The target was the DUF2188 domain-containing protein of Luteibacter anthropi, or possibly one domain of it.

Target sequence: MSPIFIFYPEINGRSWRVLVSGGKKTEFAKEGQAVAFAMSSAETLKRRGRAVKVFKESLAGHWVQLPIPVSSTQLPLGG

Starting nanobody, numbered sequentially along the chain: DVQLVESGGGLVQPGGSLRLSCAASESIASVPLLAWYRQGPGEQRELVAVIFSGDETWYADSVKGRFTISRDNAKNMVYLLMSNLRPEDTAVYYCNRRSRGPWGQGTQVTVSS

The two are predicted to dock like this:
């Protein structure tokens, strides 16, 4: 399973960070950008036959699994 | 909230092994994700290894193949078995169910070349 992690900004930071399995962290100014990048990365991994889960850090600091839109032979909806 | 206390750190030579322990104050059987983090001198804290409630695991590329995370729900323990240690593994290691604080005191691992 290939997890993708979305980190809530540090106390003194403003950047949302996304860690894709096997990749480096990528920074974003806004939550929506980080989530969109994570979902696009998840779709790419799914097309390569990987089982993928997306986890996002909540404001309270807990990891929450985000649902990934059901994939078909077409591109993901939204974003 | 679950209190987590790290132990088992120490001074070790390159190529050596250590097992870190993380003792939980309450049951960890239903916790969806438990992780080890580390922070080296002058560095940001990084995620090292994760164990999920179904016992599936994940490792950062820098430690994959050398570190093994495990848990014992009956003893409320999480472990990190570190093998083939390198100087760059030198850090304070933290166990947490969260990616942010509060953090425990951690346990120092020093790999001296």
């Amino acid at each position: 399973m290939s997890p993708i992690f979305i980190f809530y900004p540090e106390i003194n930071g403003r950047s949302w960070r996304v860690l894709v399995s096997g990749g480096k962290k990528t920074e974003f100014a806004k939550e929506g950008q980080a989530v969109a990048f994570a979902m696009s990365s998840a779709e790419t991994l799914k097309r390569r036959g990987r089982a993928v889960k997306v986890f996002k850090e909540s404001l309270a600091g807990h990891w929450v699994q985000l649902p990934i839109p059901v994939s078909s032979t077409q591109l993901p909806l939204g974003g | 909230d679950v209190q987590l206390v790290e132990s088992g750190g120490g001074l070790v030579q390159p190529g050596g092994s250590l097992r870190l322990s993380c003792a939980a104050s309450e049951s960890i059987a239903s916790v969806p994700l438990l992780a080890w983090y580390r922070q080296g001198p002058g560095e940001q804290r990084e995620l090292v290894a994760v164990i999920f409630s179904g016992d599936e695991t994940w490792y950062a590329d820098s430690v994959k193949g050398r570190f093994t995370i495990s848990r014992d729900n009956a003893k409320n323990m999480v472990y990190l078995l570190m093998s083939n240690l390198r100087p760059e593994d030198t850090a304070v290691y933290y166990c947490n169910r969260r990616s942010r604080g509060p953090w425990g005191q951690g346990t120092q691992v020093t790999v001296s070349s």

Nothing was measured in the laboratory: every structure and effect described here is a computed prediction.

## Variant 1: L33F

The predicted effect of L33F, in the binder's CDR1, was neutral. Leu33 lay against the target's Trp63, and phenylalanine reached target Phe5 as well, while binder Arg98 lost touch with target Gly61. The larger ring fitted this aromatic patch without evident benefit, so the starting design remained the running best.

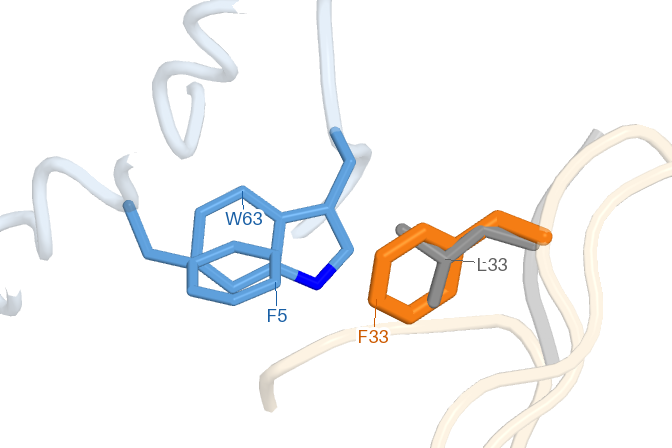
L33F beside target Phe5 and Trp63, with the old side chain in gray, the new one in orange and target residues in blue. Dashes in these pictures mark polar contacts in a single prediction; the discussion ignores those that don't recur across predictions.

## Variant 2: F52Y and R100T

Pairing F52Y in CDR2 with R100T in CDR3 had a negative predicted effect. Phe52 had rested on the target's Met1 and Phe55, while Arg100 had formed a salt bridge with target Glu57 and a hydrogen bond to the Leu59 backbone. The variant could not be placed reliably on the target, leaving each swap's share unknown, and both were dropped.

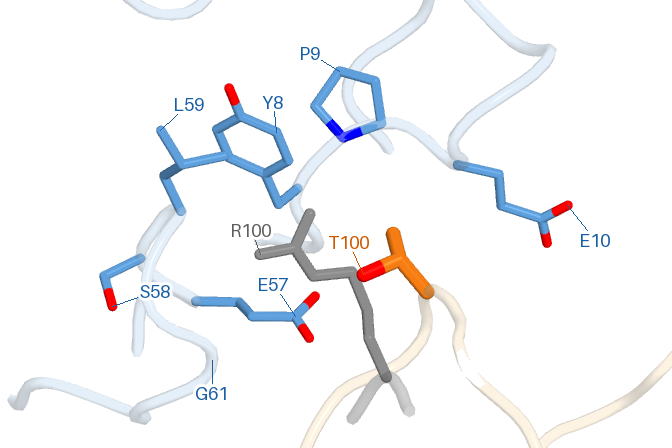
R100T with target residues including Tyr8, Glu57 and Leu59.

## Variant 3: R98S and G101H

For R98S and G101H, both in CDR3, the predicted effect was positive. Arg98 had touched the target's Gly61 and His62; serine instead nestled against Glu57, Gly61 and Trp63 and hydrogen-bonded to the Gly61 backbone. His101 also met target Gly61, where glycine had made no lasting contact. Elsewhere, binder Trp58 gained a hydrogen bond to target Ser21, and Arg100 lost its salt bridge. Neither swap could be credited alone, and both entered the running best.

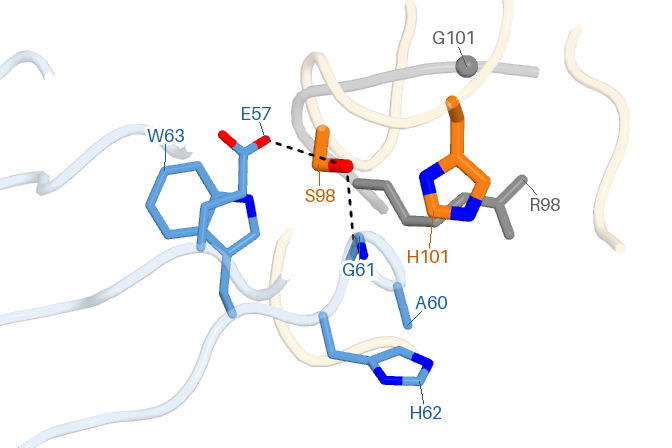
R98S and G101H near target Glu57, Gly61, His62 and Trp63.

## Variant 4: L33I

L33I made no appreciable difference to the prediction. Isoleucine kept leucine's contact with the target's Trp63 and added one with Phe55. Once again an extra hydrophobic contact here brought no advantage, and leucine stayed.

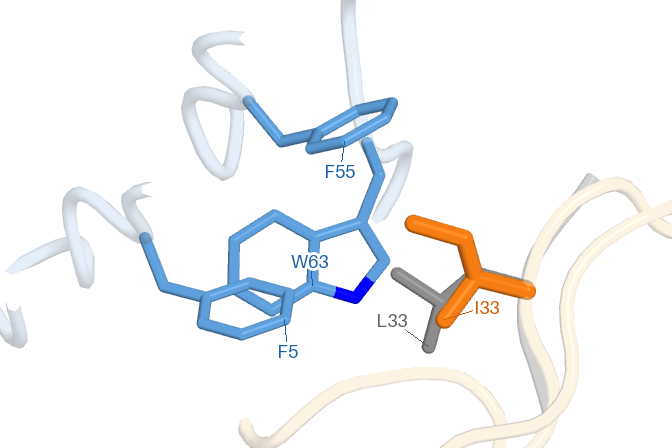
L33I beside target Phe5, Phe55 and Trp63.

## Variant 5: S99L

The CDR3 swap S99L was predicted to have a negative effect. Ser99 had hydrogen-bonded to the target's Glu57 through both backbone and side chain, whereas the leucine variant had no dependable binding geometry. Leucine is bulkier and lacks a hydroxyl, and either difference could have mattered. Serine was retained.

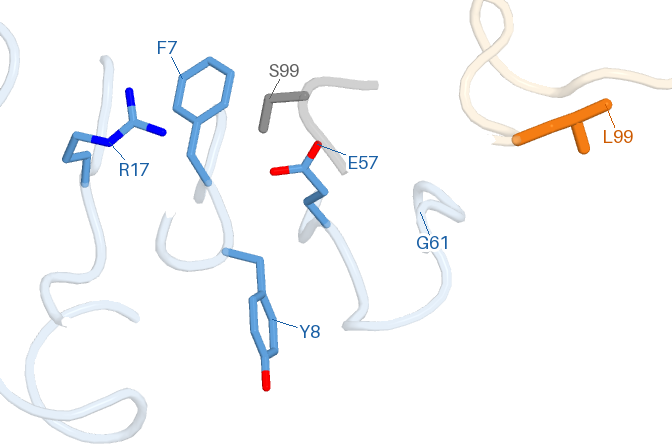
S99L laid onto the earlier design's pose, near target Phe7, Tyr8 and Glu57.

## Variant 6: S99T

With S99T, the predicted effect was positive. Threonine preserved both hydrogen bonds to the target's Glu57 and also packed against that residue and Phe7. Its extra methyl group probably supplied nonpolar contact while leaving the hydroxyl available. This variant became the running best.

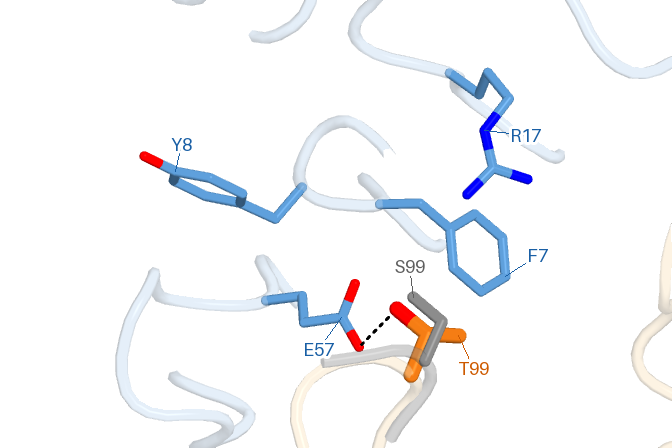
S99T with target Phe7, Tyr8 and Glu57.

## Variant 7: R100T

On its own, R100T had a positive predicted effect. Arg100 had hydrogen-bonded to the backbones of target Pro9 and Leu59. Threonine bonded to the target's Ser58 backbone instead, while still touching Tyr8 and Glu57. Binder Ser98 gained a hydrogen bond to the target's His62 backbone, although binder Trp58 and His101 each lost one.

The shorter side chain may have let CDR3 settle differently, and it was carried forward. The result cast suspicion on F52Y in variant 2, but without proof, since the neighbouring residues had changed in between.

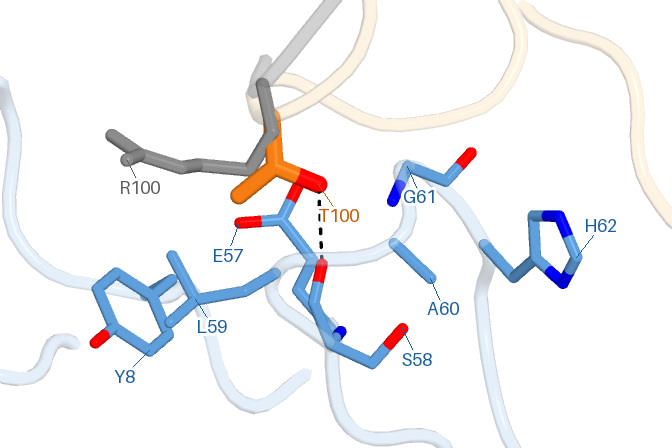
R100T near target Tyr8, Glu57, Ser58 and Leu59.

## Variant 8: S98M

A strongly negative predicted effect followed S98M, which was discarded. Ser98 had sat against the target's Glu57, His62 and Trp63, hydrogen-bonding to the backbones of Gly61 and His62. With methionine, no reliable complex emerged. Because the long arginine had been accommodated in the starting design, lost polarity may have mattered as well as added bulk.

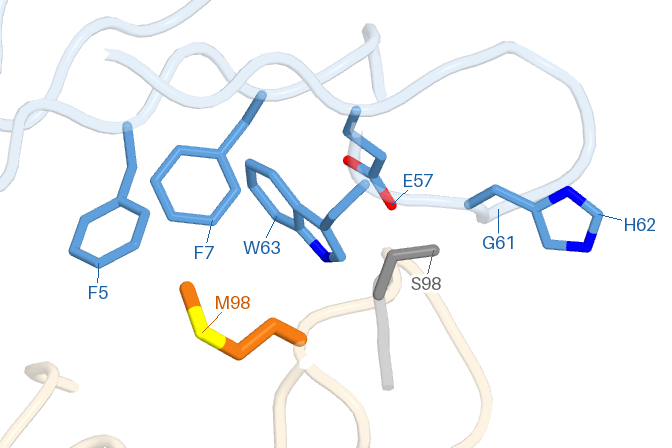
S98M with target Glu57, Gly61, His62 and Trp63.

## Variant 9: T99V

The predicted effect of T99V was also strongly negative. Thr99 had bridged the target's Phe7 and Glu57, but the valine variant found no convincing position on the target. Valine has nearly the same shape, with a methyl replacing the hydroxyl, which pointed to the importance of the side-chain hydrogen bond to Glu57. Threonine stayed.

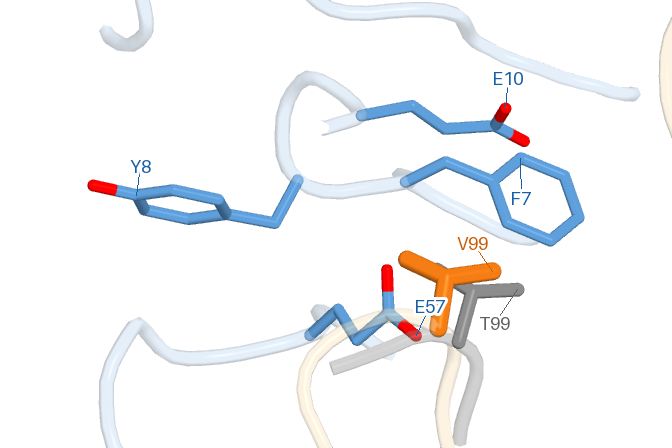
T99V beside target Phe7, Tyr8 and Glu57.

## Variant 10: S98L

S98L was set aside after a strongly negative predicted effect. As with methionine, the binding geometry became uncertain. A larger, nonpolar side chain seemed a poor substitute for serine's hydrogen bonding along the target's backbone at Gly61 and His62.

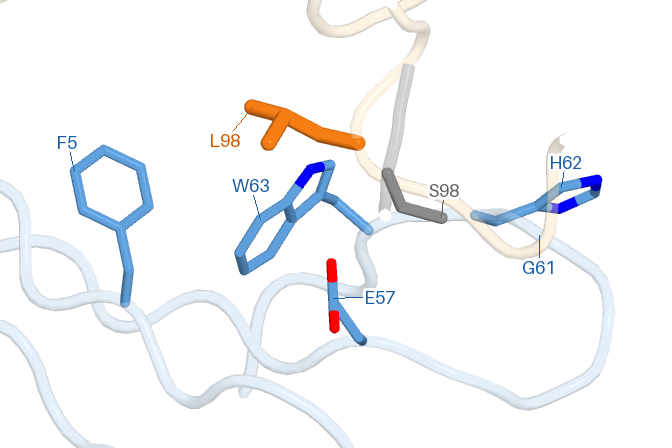
S98L laid onto the earlier design's pose, near target Gly61, His62 and Trp63.

## Variant 11: T99N

For T99N, the predicted effect was negative and large. Asparagine kept both hydrogen bonds to the target's Glu57 but gave up threonine's contact with Phe7, and binder Gln44 lost a hydrogen bond to target Arg17. Hydrogen bonding alone was evidently insufficient. Since serine had served here with little packing, the compact geometry of a hydroxyl probably mattered too. The running best was unchanged.

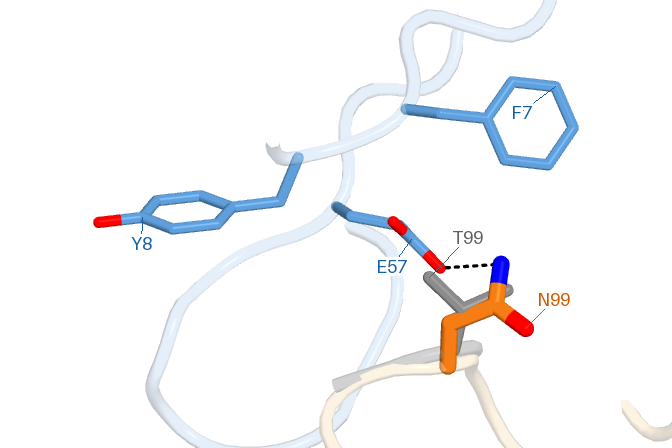
T99N with target Phe7, Tyr8 and Glu57.

## Variant 12: S98M and T100S

Together, S98M and T100S produced a strongly negative predicted effect. Ser98 and Thr100 had both hydrogen-bonded to the target's backbone, and the double variant could not be positioned with confidence. S98M had behaved similarly alone, so little could be learned about serine at position 100. Neither swap was kept.

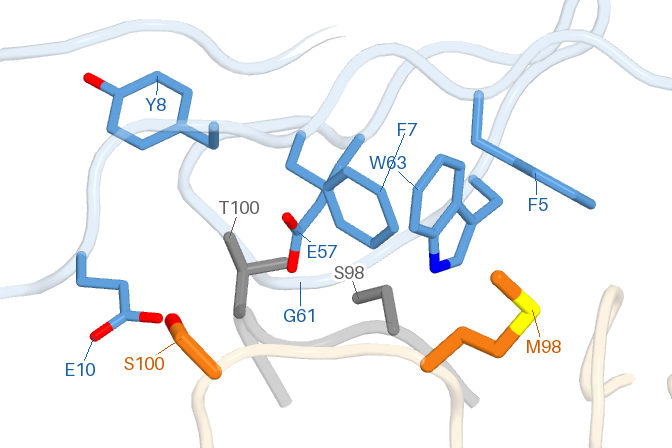
S98M and T100S near target Tyr8, Glu57, Gly61 and Trp63.

## Variant 13: H101P

H101P had a large negative effect on the prediction and was dropped. His101 had touched the target's Gly61, whereas proline met Ile11. Binder Arg97 lost a backbone hydrogen bond to target Trp63, Gln44 lost its bond to target Arg17, and Ser98 exchanged contact with target Glu57 for Gly61. Proline restricts the backbone and may have bent CDR3 out of its favoured shape.

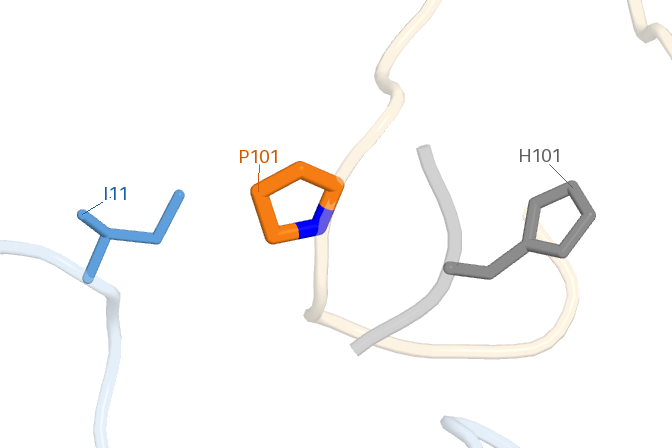
H101P near target Ile11, with the old binder laid onto the new pose.

## Variant 14: L33I

When L33I was tried again, its predicted effect was positive, and it joined the running best. Leucine by now touched the target's Phe55 and Trp63, and isoleucine did the same, so the contacts did not explain the gain. The contrast with variant 4 suggested that its value depended on the intervening CDR3 swaps.

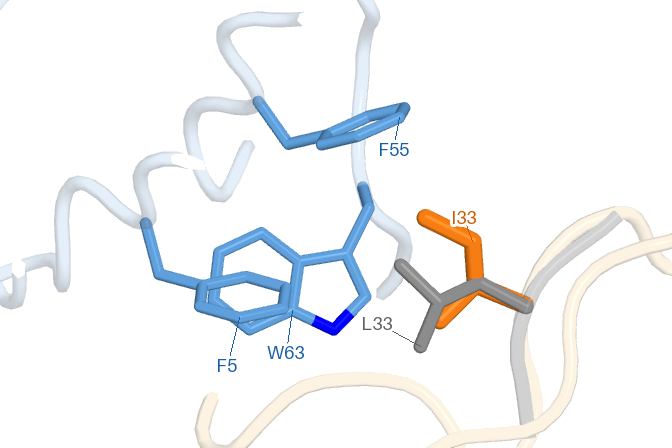
L33I with target Phe5, Phe55 and Trp63.

## Variant 15: S53D, G54E and T57P

Three CDR2 swaps, S53D, G54E and T57P, jointly had a positive predicted effect. None of these positions made sustained contact with the target before or after. However, the neighbouring binder Asp55 now touched target Met1 and formed a salt bridge with target Lys53, and binder Arg97 reached target His62. The swaps may have acted indirectly through the loop's shape or charge. Their contributions could not be separated, and all three were carried forward.

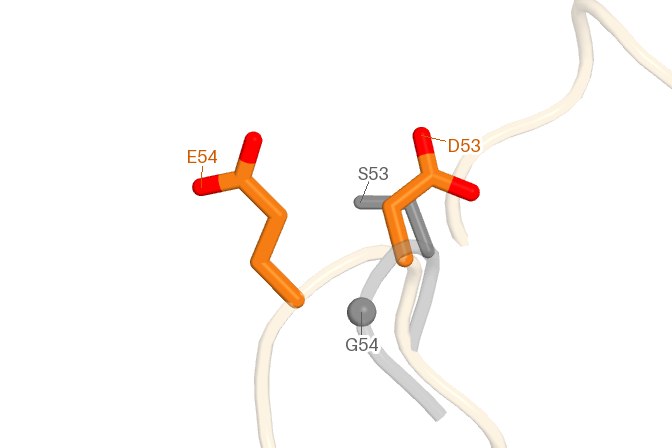
S53D and G54E, with no target residue close enough to be drawn.

## Variant 16: W58F and S98P

Combining W58F in CDR2 with S98P gave a strongly negative predicted effect. Phenylalanine kept tryptophan's contacts with the target's Pro3, Phe5 and Leu19, but proline retained none of serine's. The binder shifted, and Thr99 lost its contact with target Phe7 and its backbone bond to Glu57. New interactions, including a salt bridge from binder Arg45 to target Glu57, did not compensate. S98P seemed the likelier cause, although neither swap was isolated, and both were dropped.

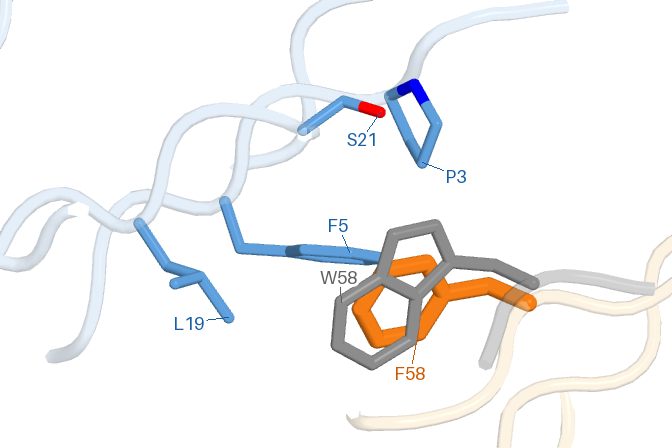
W58F beside target Pro3, Phe5, Leu19 and Ser21.

## What the predictions favoured

The best design overall was variant 15, which carried L33I, S53D, G54E, T57P, R98S, S99T, R100T and G101H. Its interface was confidently modelled, and the predicted improvement over the start was large.

Final sequence: DVQLVESGGGLVQPGGSLRLSCAASESIASVPILAWYRQGPGEQRELVAVIFDEDEPWYADSVKGRFTISRDNAKNMVYLLMSNLRPEDTAVYYCNRSTTHPWGQGTQVTVSS

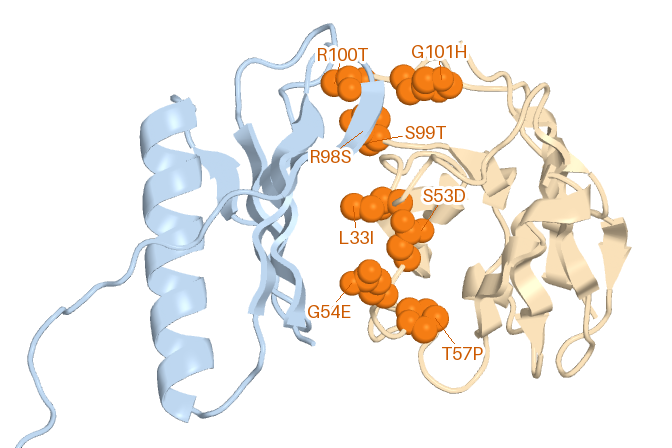
The whole final complex, with the target in pale blue, the binder in pale orange and side chains that differ from the start as orange spheres.

The predictions favoured hydrophobic side chains over the target's strands. Binder Ile33 covered target Phe55 and Trp63, while Leu47, Val50, Phe52 and Trp58 converged around target Phe5. At the edge of this patch, the binder's acidic Asp55 paired with target Lys53.

The clearest preference was for small, hydroxyl-bearing residues in CDR3. Ser98 bonded to the target's backbone at Gly61 and His62, Thr99 joined hydrogen bonds to Glu57 with packing on Phe7, and Thr100 bonded to the Ser58 backbone. The predictions argued against methionine, leucine and probably proline at binder position 98, against leucine, valine or asparagine at 99, and against proline at 101.